Client: The target is a RelE/ParE family toxin from a type II toxin-antitoxin system in Campylobacterota. The site spans a helical face and a neighbouring strand.

Target sequence: MYRVKYHKQVVKFLQKQDKNVVLKIINFFDEIKIDLDFSNYDVKQLKGFKNKYRLKISKYRIIFNIENDELLIEVIKAGSRGDIYK

Starting minibinder, 92 residues: MALIKIRKKVDEDTASFLFKFSIINGQDVELDGNTLIVRSSPEKLSEIVKKLKSKKERKKWSEKKGITEKFLDEAEEIYEELKKEAEEREKQ

Modelled complex:
């Protein structure tokens, strides 16, 4: 089972969202930390990276890393489509 | 009022619930594995403890999927401890 770490920018983002959005995002990571199974979710691997992924939920995108050597999922960045790549 | 940084190690299921609960209730919180890091004040922590003791508020939470009275009891205990620690640090 993987340890999940949320970066400060992600925490600040979550604090601004509806309760339902917060629960969906955190529940996703609580699910995948067990078996890394995101086949039922809109997840894509970022081009040029072996361990970086983007989750799409509603109008939001969440960027996260999977560090297999450390058994770690880092949730790095969250935002809307236009804001996520700034 | 200065915010006090408090670290609390809890079991994994409690840590995940406390993180969700804390975020939704507007707390400045971080989660690193099983360690919850809370930046708060005695006044803010008292508000959260009051909510956790309210049957009306607990009913609202228990209607949400995956939230049990056991989790709410654990959250109350942890937030009581955080409140006490914050009060002690403020006296120093």
């Amino acid at each position: 089972m993987y340890r999940v770490k949320y970066h400060k920018q992600v925490v600040k983002f979550l604090q601004k969202q509806d309760k339902n959005v917060v629960l969906k995002i955190i529940n996703f990571f609580d699910e995948i930390k067990i078996d890394l199974d995101f086949s039922n979710y809109d997840v894509k691997q970022l081009k040029g990276f072996k361990n970086k992924y983007r989750l799409k939920i509603s109008k939001y995108r969440i960027i996260f890393n999977i560090e297999n050597d450390e058994l770690l999922i880092e949730v790095i960045k969250a935002g809307s489509r236009g804001d996520i790549y700034k | 009022m200065a915010l006090i940084k408090i670290r609390k190690k809890v079991d994994e299921d409690t840590a995940s619930f406390l993180f969700k609960f804390s975020i939704i209730n507007g707390q400045d919180v971080e989660l690193d594995g099983n360690t919850l890091i809370v930046r708060s004040s005695p006044e803010k922590l008292s508000e959260i403890v009051k909510k956790l003791k309210s049957k009306k508020e607990r009913k609202k939470w228990s209607e949400k999927k995956g939230i049990t009275e056991k989790f709410l009891d654990e959250a109350e205990e942890i937030y009581e401890e955080l409140k006490k620690e914050a009060e002690e640090r403020e006296k120093q």

How do they fit together?

Consultant: All structures and binding outcomes here are computed, not measured. The binder's first helix lays F19, K20, I23 and I24 across a largely hydrophobic patch that includes target Y6, V11, L14, V22, L23 and I26. Around it, binder E12, K20 and D32 form salt bridges with target K33, D30 and R3, respectively. Each trial edits the best binder so far, the parent sequence.

Client: Give me a call on S to N at position 16, I to E at 24 and G to L at 33: keep, cut, or indifferent?

Consultant: Cut; predicted binding worsens. Binder S16 hydrogen bonds to target D30, I24 rests against target K19 and L23, and loop residue G33 grazes the target strand. Glutamate may suit that packing poorly, but the variant has no reliable pose to show which edit matters.

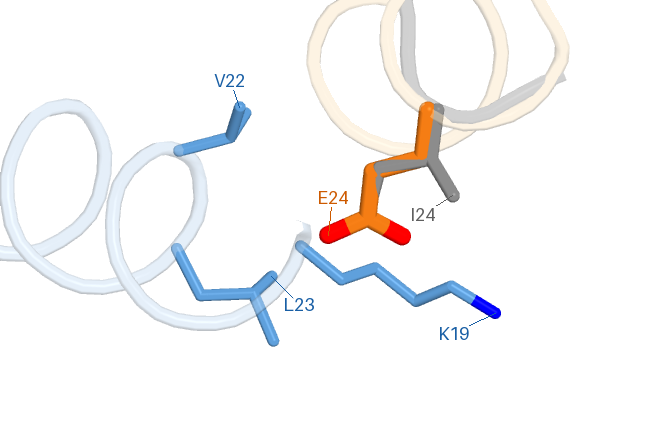
I to E at position 24, overlaid on the parent pose near target K19, V22 and L23, with the old side chain gray, the new orange and the target blue. Here and below, any dashes link polar atoms that lie close in one sampled model; a bond that most other predictions lack is treated as absent in the text.

Client: Do S to D at position 16 and V to Y at 29 weaken or strengthen the association?

Consultant: They weaken it, by prediction. Aspartate would put a negative charge beside target D30, so repulsion is plausible. Binder V29, on the second strand, only brushes target V11 and Q15, and the bulkier tyrosine may also contribute.

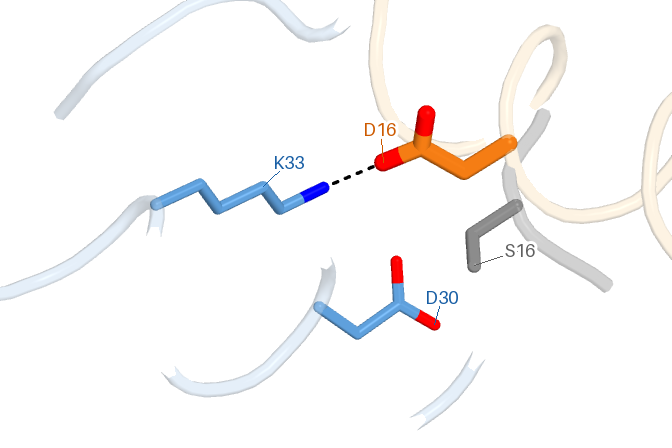
S to D at position 16, beside target D30 and K33.

Client: Any binding benefit from S to T at position 16 with V to F at 29?

Consultant: None; the pair is a predicted liability. Threonine keeps a hydroxyl for target D30, but its branching is less comfortable in a helix. A ring at binder position 29 is again an alternative cause.

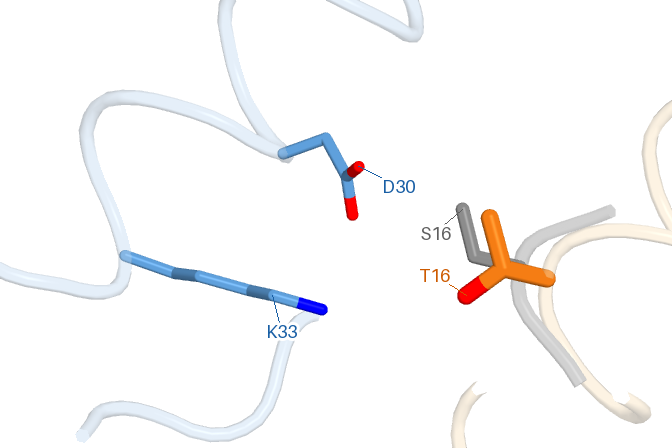
S to T at position 16, beside target D30 and K33.

Client: Would it bind better or worse after K to H at position 20 and L to Y at 31?

Consultant: Worse, as modelled. Binder K20 lies along target L23 and I26 while its tip reaches N27 and D30. Histidine, shorter and mostly neutral, probably cannot do both jobs. Binder L31 has little contact with the target strand, and tyrosine's effect there is unresolved.

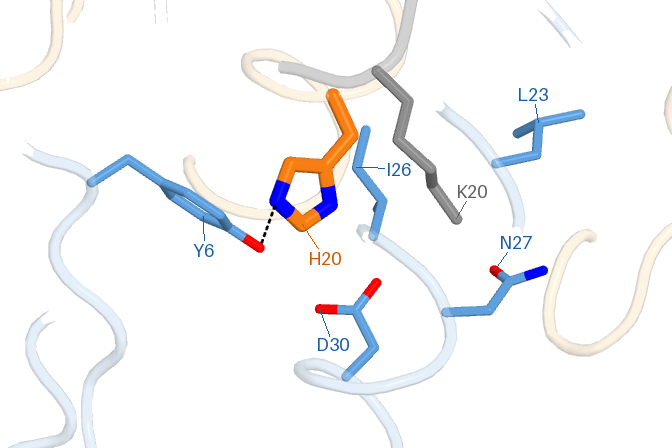
K to H at position 20, among target Y6, L23, I26, N27 and D30.

Client: Classify K to M at position 20, I to T at 23 and L to F at 31: enhancing, neutral, or detrimental?

Consultant: Detrimental to predicted affinity. Methionine lacks lysine's charged tip. Binder I23 nestles among target V11, L14, Q15 and V22, where a smaller, polar threonine would likely pack less well.

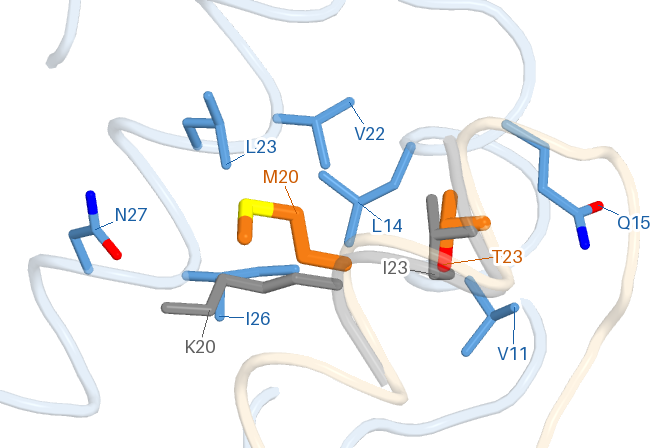
K to M at position 20 and I to T at 23, overlaid on the parent pose near target L14, V22, I26 and N27.

Client: Keep or cut K to G at position 20, I to G at 23 and K to R at 53?

Consultant: Cut; computed binding worsens. The glycines remove two interface side chains and may loosen the first helix. Binder K53, on the second helix, has no lasting target contact to lose.

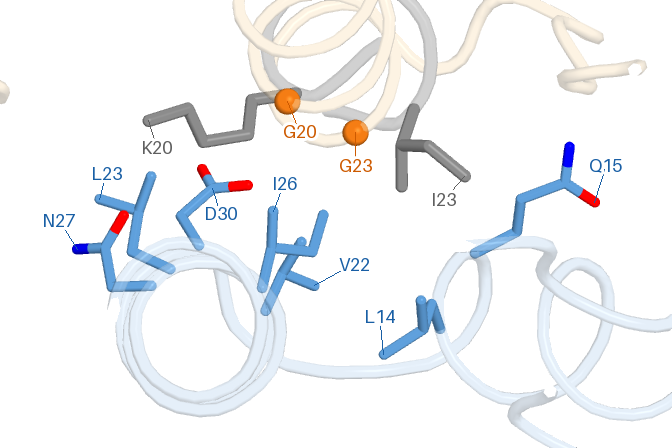
K to G at position 20 and I to G at 23, overlaid on the parent pose near target L14, V22, I26 and D30.

Client: Do I to V at position 24 and L to R at 31 weaken or strengthen binding?

Consultant: They strengthen predicted binding, and both enter the parent sequence. Where leucine hardly engaged, binder R31 packs against target Y6, shares a backbone hydrogen bond with it and forms a salt bridge to D30, despite target K33 nearby. Binder V24 keeps target K19 and trades L23 for V22. Elsewhere, binder E12 and D32 gain packing on target K33 and K5, and binder K64 loses its like-charge approach to target K19. Better anchoring of the strand is a plausible reason, though neither edit is isolated.

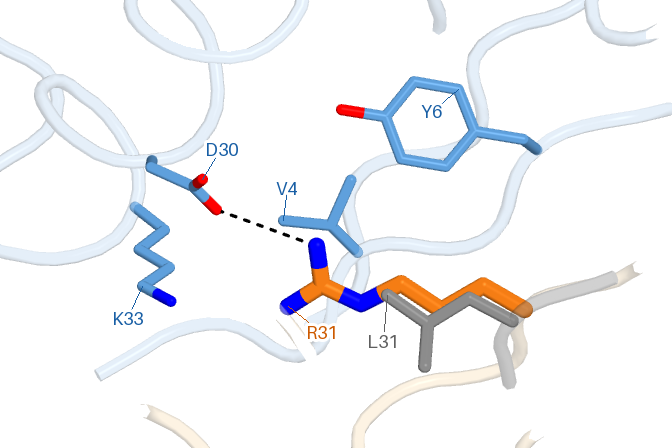
L to R at position 31, with target V4, Y6, D30 and K33.

Client: Any benefit from E to K at position 30 with R to Q at 31?

Consultant: None; the predicted loss is large. Glutamine cannot keep the salt bridge to target D30, and lysine would bring positive charge near target K8. Either could unsettle the binder's second strand, but no dependable pose emerges.

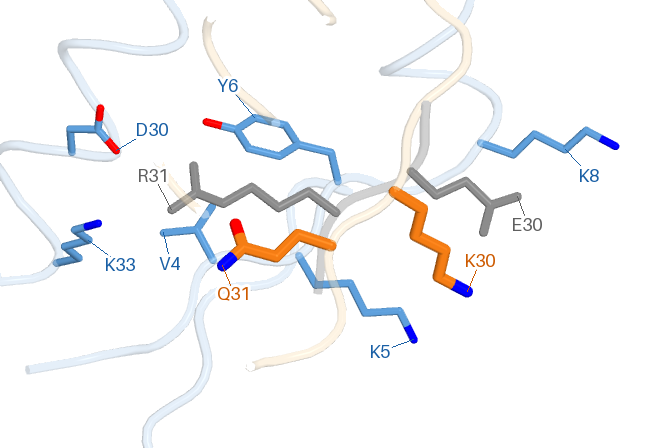
E to K at position 30 and R to Q at 31, with target Y6, K8 and D30.

Client: Better or worse after E to L at position 12 and G to E at 33?

Consultant: Far worse, by prediction. Leucine forfeits the first helix's salt bridge to target K33. Binder G33 now shares a backbone hydrogen bond with target V4, and may need glycine's flexibility to do so.

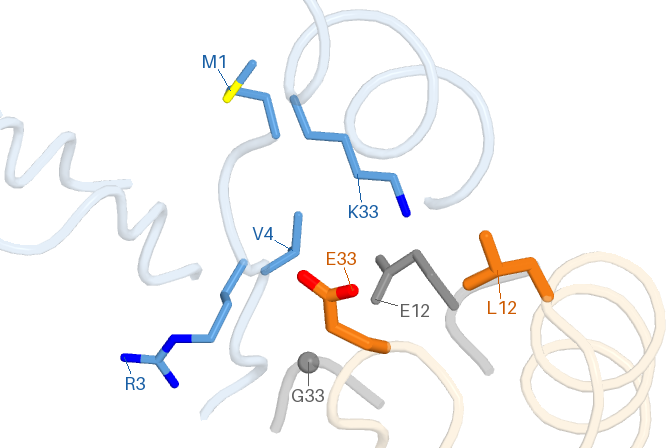
E to L at position 12 and G to E at 33, with target M1, R3, V4 and K33.

Client: How would you classify F to M at position 19 with K to R at 64?

Consultant: Strongly detrimental, as computed. Binder F19 sits against target Y6, V11 and I26, and flexible methionine may not replace its broad ring. Binder K64 touches target L23 from the third helix, so that edit could matter too.

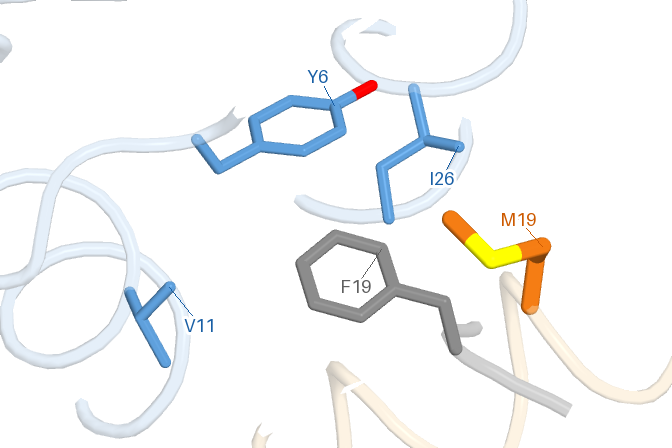
F to M at position 19, among target Y6, V11 and I26.

Client: Your call on E to D at position 12, I to R at 23 and D to K at 32?

Consultant: Cut; predicted binding worsens sharply. Arginine would push a charge into the hydrophobic patch, and lysine would face target R3 in place of a salt-bridging acid. Aspartate at least preserves the charge facing target K33.

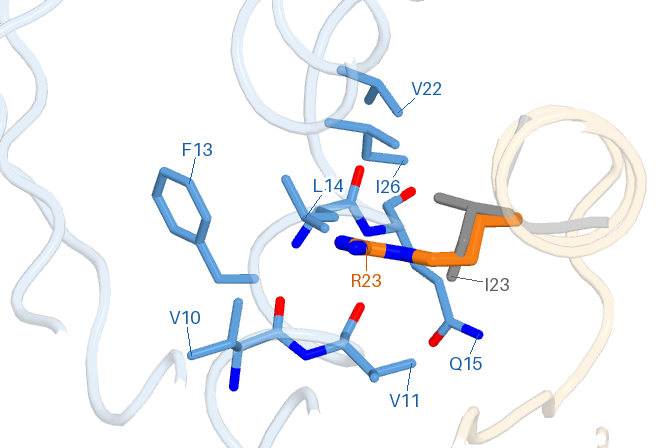
I to R at position 23, overlaid on the parent pose near target V11, L14, Q15 and V22.

Client: Do F to Y at position 19 and E to R at 30 weaken or strengthen the association?

Consultant: They weaken it greatly in the prediction. Tyrosine's hydroxyl may be hard to bury among target Y6, V11 and I26, while arginine may repel target K8.

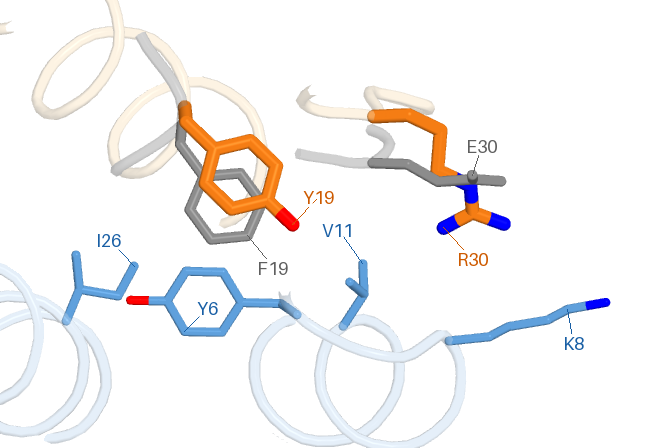
F to Y at position 19 and E to R at 30, with target Y6, K8, V11 and I26.

Client: Any binding benefit from I to E at position 23?

Consultant: None; alone, it is a major predicted liability. Target V11, L14 and V22 offer a charge no partner. Variants carrying threonine, glycine or arginine here also fare worse, which suggests a need for hydrophobic bulk.

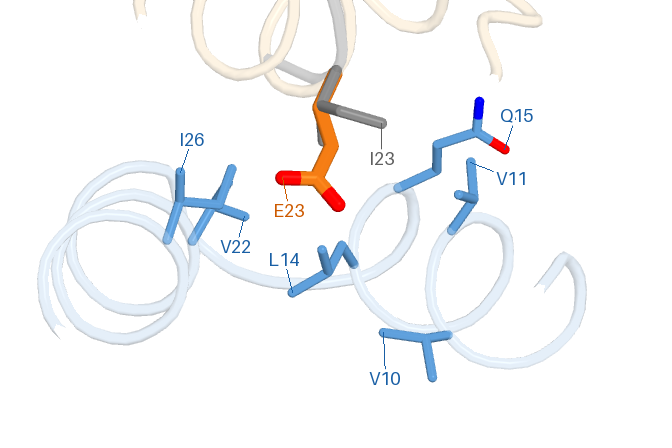
I to E at position 23, overlaid on the parent pose near target V11, L14, Q15 and V22.

Client: Better or worse after S to A at position 16 and R to Q at 31?

Consultant: Much worse, as modelled. Both original side chains engage target D30, by hydrogen bond and salt bridge respectively, so the pair probably leaves that acid poorly partnered.

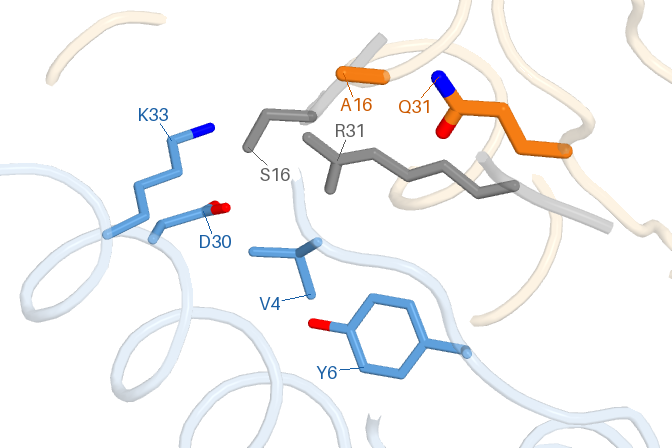
S to A at position 16 and R to Q at 31, with target V4, Y6, D30 and K33.

Client: Classify K to R at position 20 with E to D at 30: enhancing, neutral, or detrimental?

Consultant: Severely detrimental to predicted affinity, although both charges are conserved. Arginine's wider tip may not fit where lysine meets target L23, I26 and N27, and aspartate has less reach toward target K8. The contacts don't explain so large a loss.

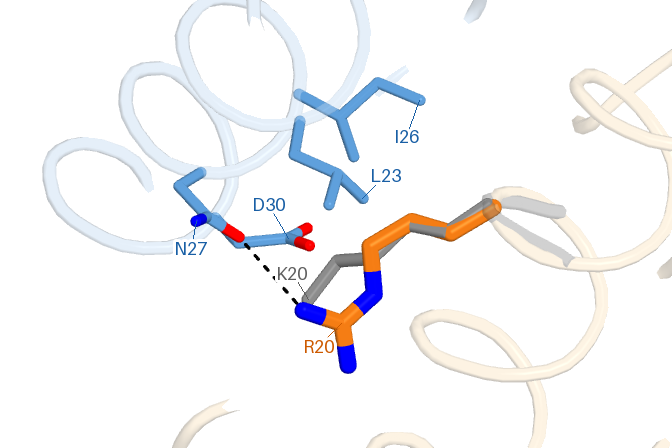
K to R at position 20, with target L23, I26, N27 and D30.

Client: Q to L at position 27: keep, cut, or indifferent?

Consultant: Keep; predicted binding improves, so L27 joins the parent sequence. This binder loop position makes a backbone hydrogen bond to target Q15 before and after, while binder K64 loses contact with target L23. Neither observation accounts for the gain.

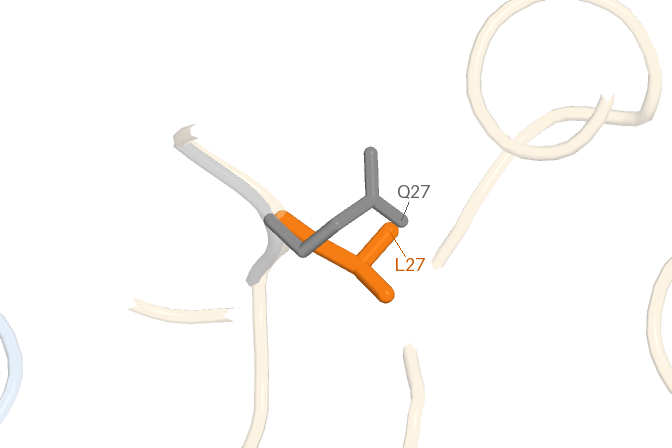
Q to L at position 27, with no target residue close enough to draw.

Client: Do R to Y at position 39 and K to F at 60 weaken or strengthen binding?

Consultant: They are predicted to strengthen it, and both carry forward. Binder R39, on the third strand, sits near the like charge of target K8; tyrosine removes that charge without making a steady contact. On the third helix, F60 packs against target K19 and L23, where lysine had no lasting hold, and binder E57 gains a salt bridge to K19. Less repulsion and more packing may both help.

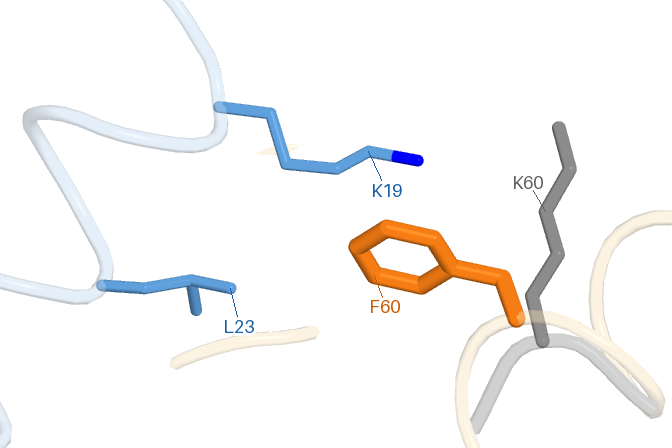
K to F at position 60, with target K19 and L23.

Client: Any binding benefit from M to E at position 1?

Consultant: No predicted benefit, no harm, so the parent sequence stays. Neither residue makes steady target contact from this end of the binder.

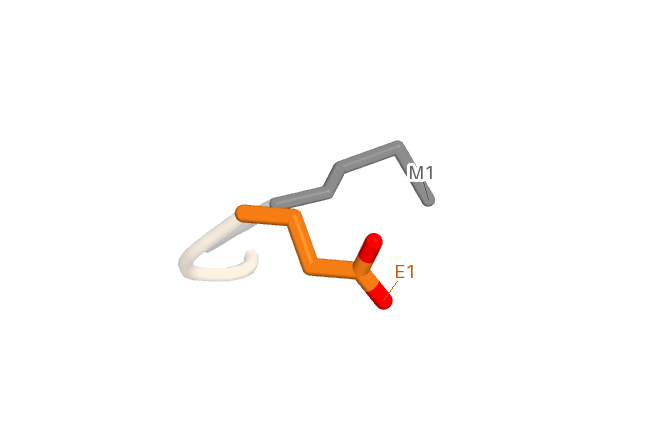
M to E at position 1, with no target residue close enough to draw.

Client: Better or worse after E to D at position 12, D to Y at 28 and K to Q at 65?

Consultant: Better, by prediction, and all three are kept. Binder D12 retains target M1 and the salt bridge to K33, though it no longer packs against K33. In the loop, Y28 covers target V11 and Q15, where aspartate only skimmed Q15. On the third helix, Q65 adds a hydrogen bond to target N27. Binder V24 also picks up target L23, and binder E30 swaps a salt bridge with target K8 for packing. The broader interface may explain the gain, but no single edit can be credited.

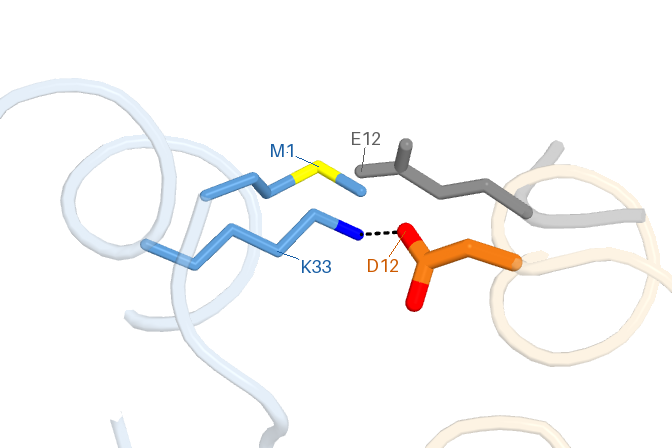
E to D at position 12, with target M1 and K33.

Client: Which design is best overall?

Consultant: That last one, predicted to bind far better than the start. It carries D12, V24, L27, Y28, R31, Y39, F60 and Q65.

Final sequence: MALIKIRKKVDDDTASFLFKFSIVNGLYVERDGNTLIVYSSPEKLSEIVKKLKSKKERKFWSEKQGITEKFLDEAEEIYEELKKEAEEREKQ

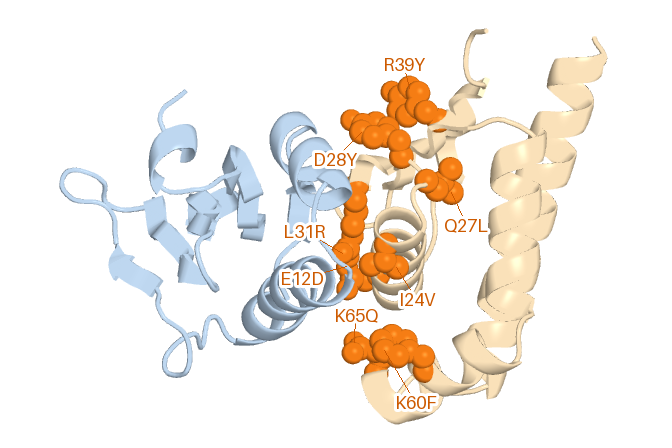
The final complex, with the target pale blue, the binder pale orange and side chains that differ from the start as orange spheres.

Client: What does this target want from a binder?

Consultant: The predictions favor a hydrophobic centre on the binder's first helix: phenylalanine at 19, isoleucine at 23 and a compact aliphatic residue at 24, with lysine at 20 reaching across to target N27. Aromatics at 28 and 60 extend that packing, alongside W61, and leucine is favored at 27 for unclear reasons.

Around the centre, they favor matched polar partners: binder S16 and R31 for target D30, Q65 for target N27, and acids at 12, 32 and 57 for target K33, R3 and K19. Binder R31 and G33 also pair with the target strand's backbone.

The clearest thing to avoid is charge at position 23. Combined edits also argue against positive charges facing target R3 or K8, removing the partners of target D30, and even conservative replacements for binder F19 or K20.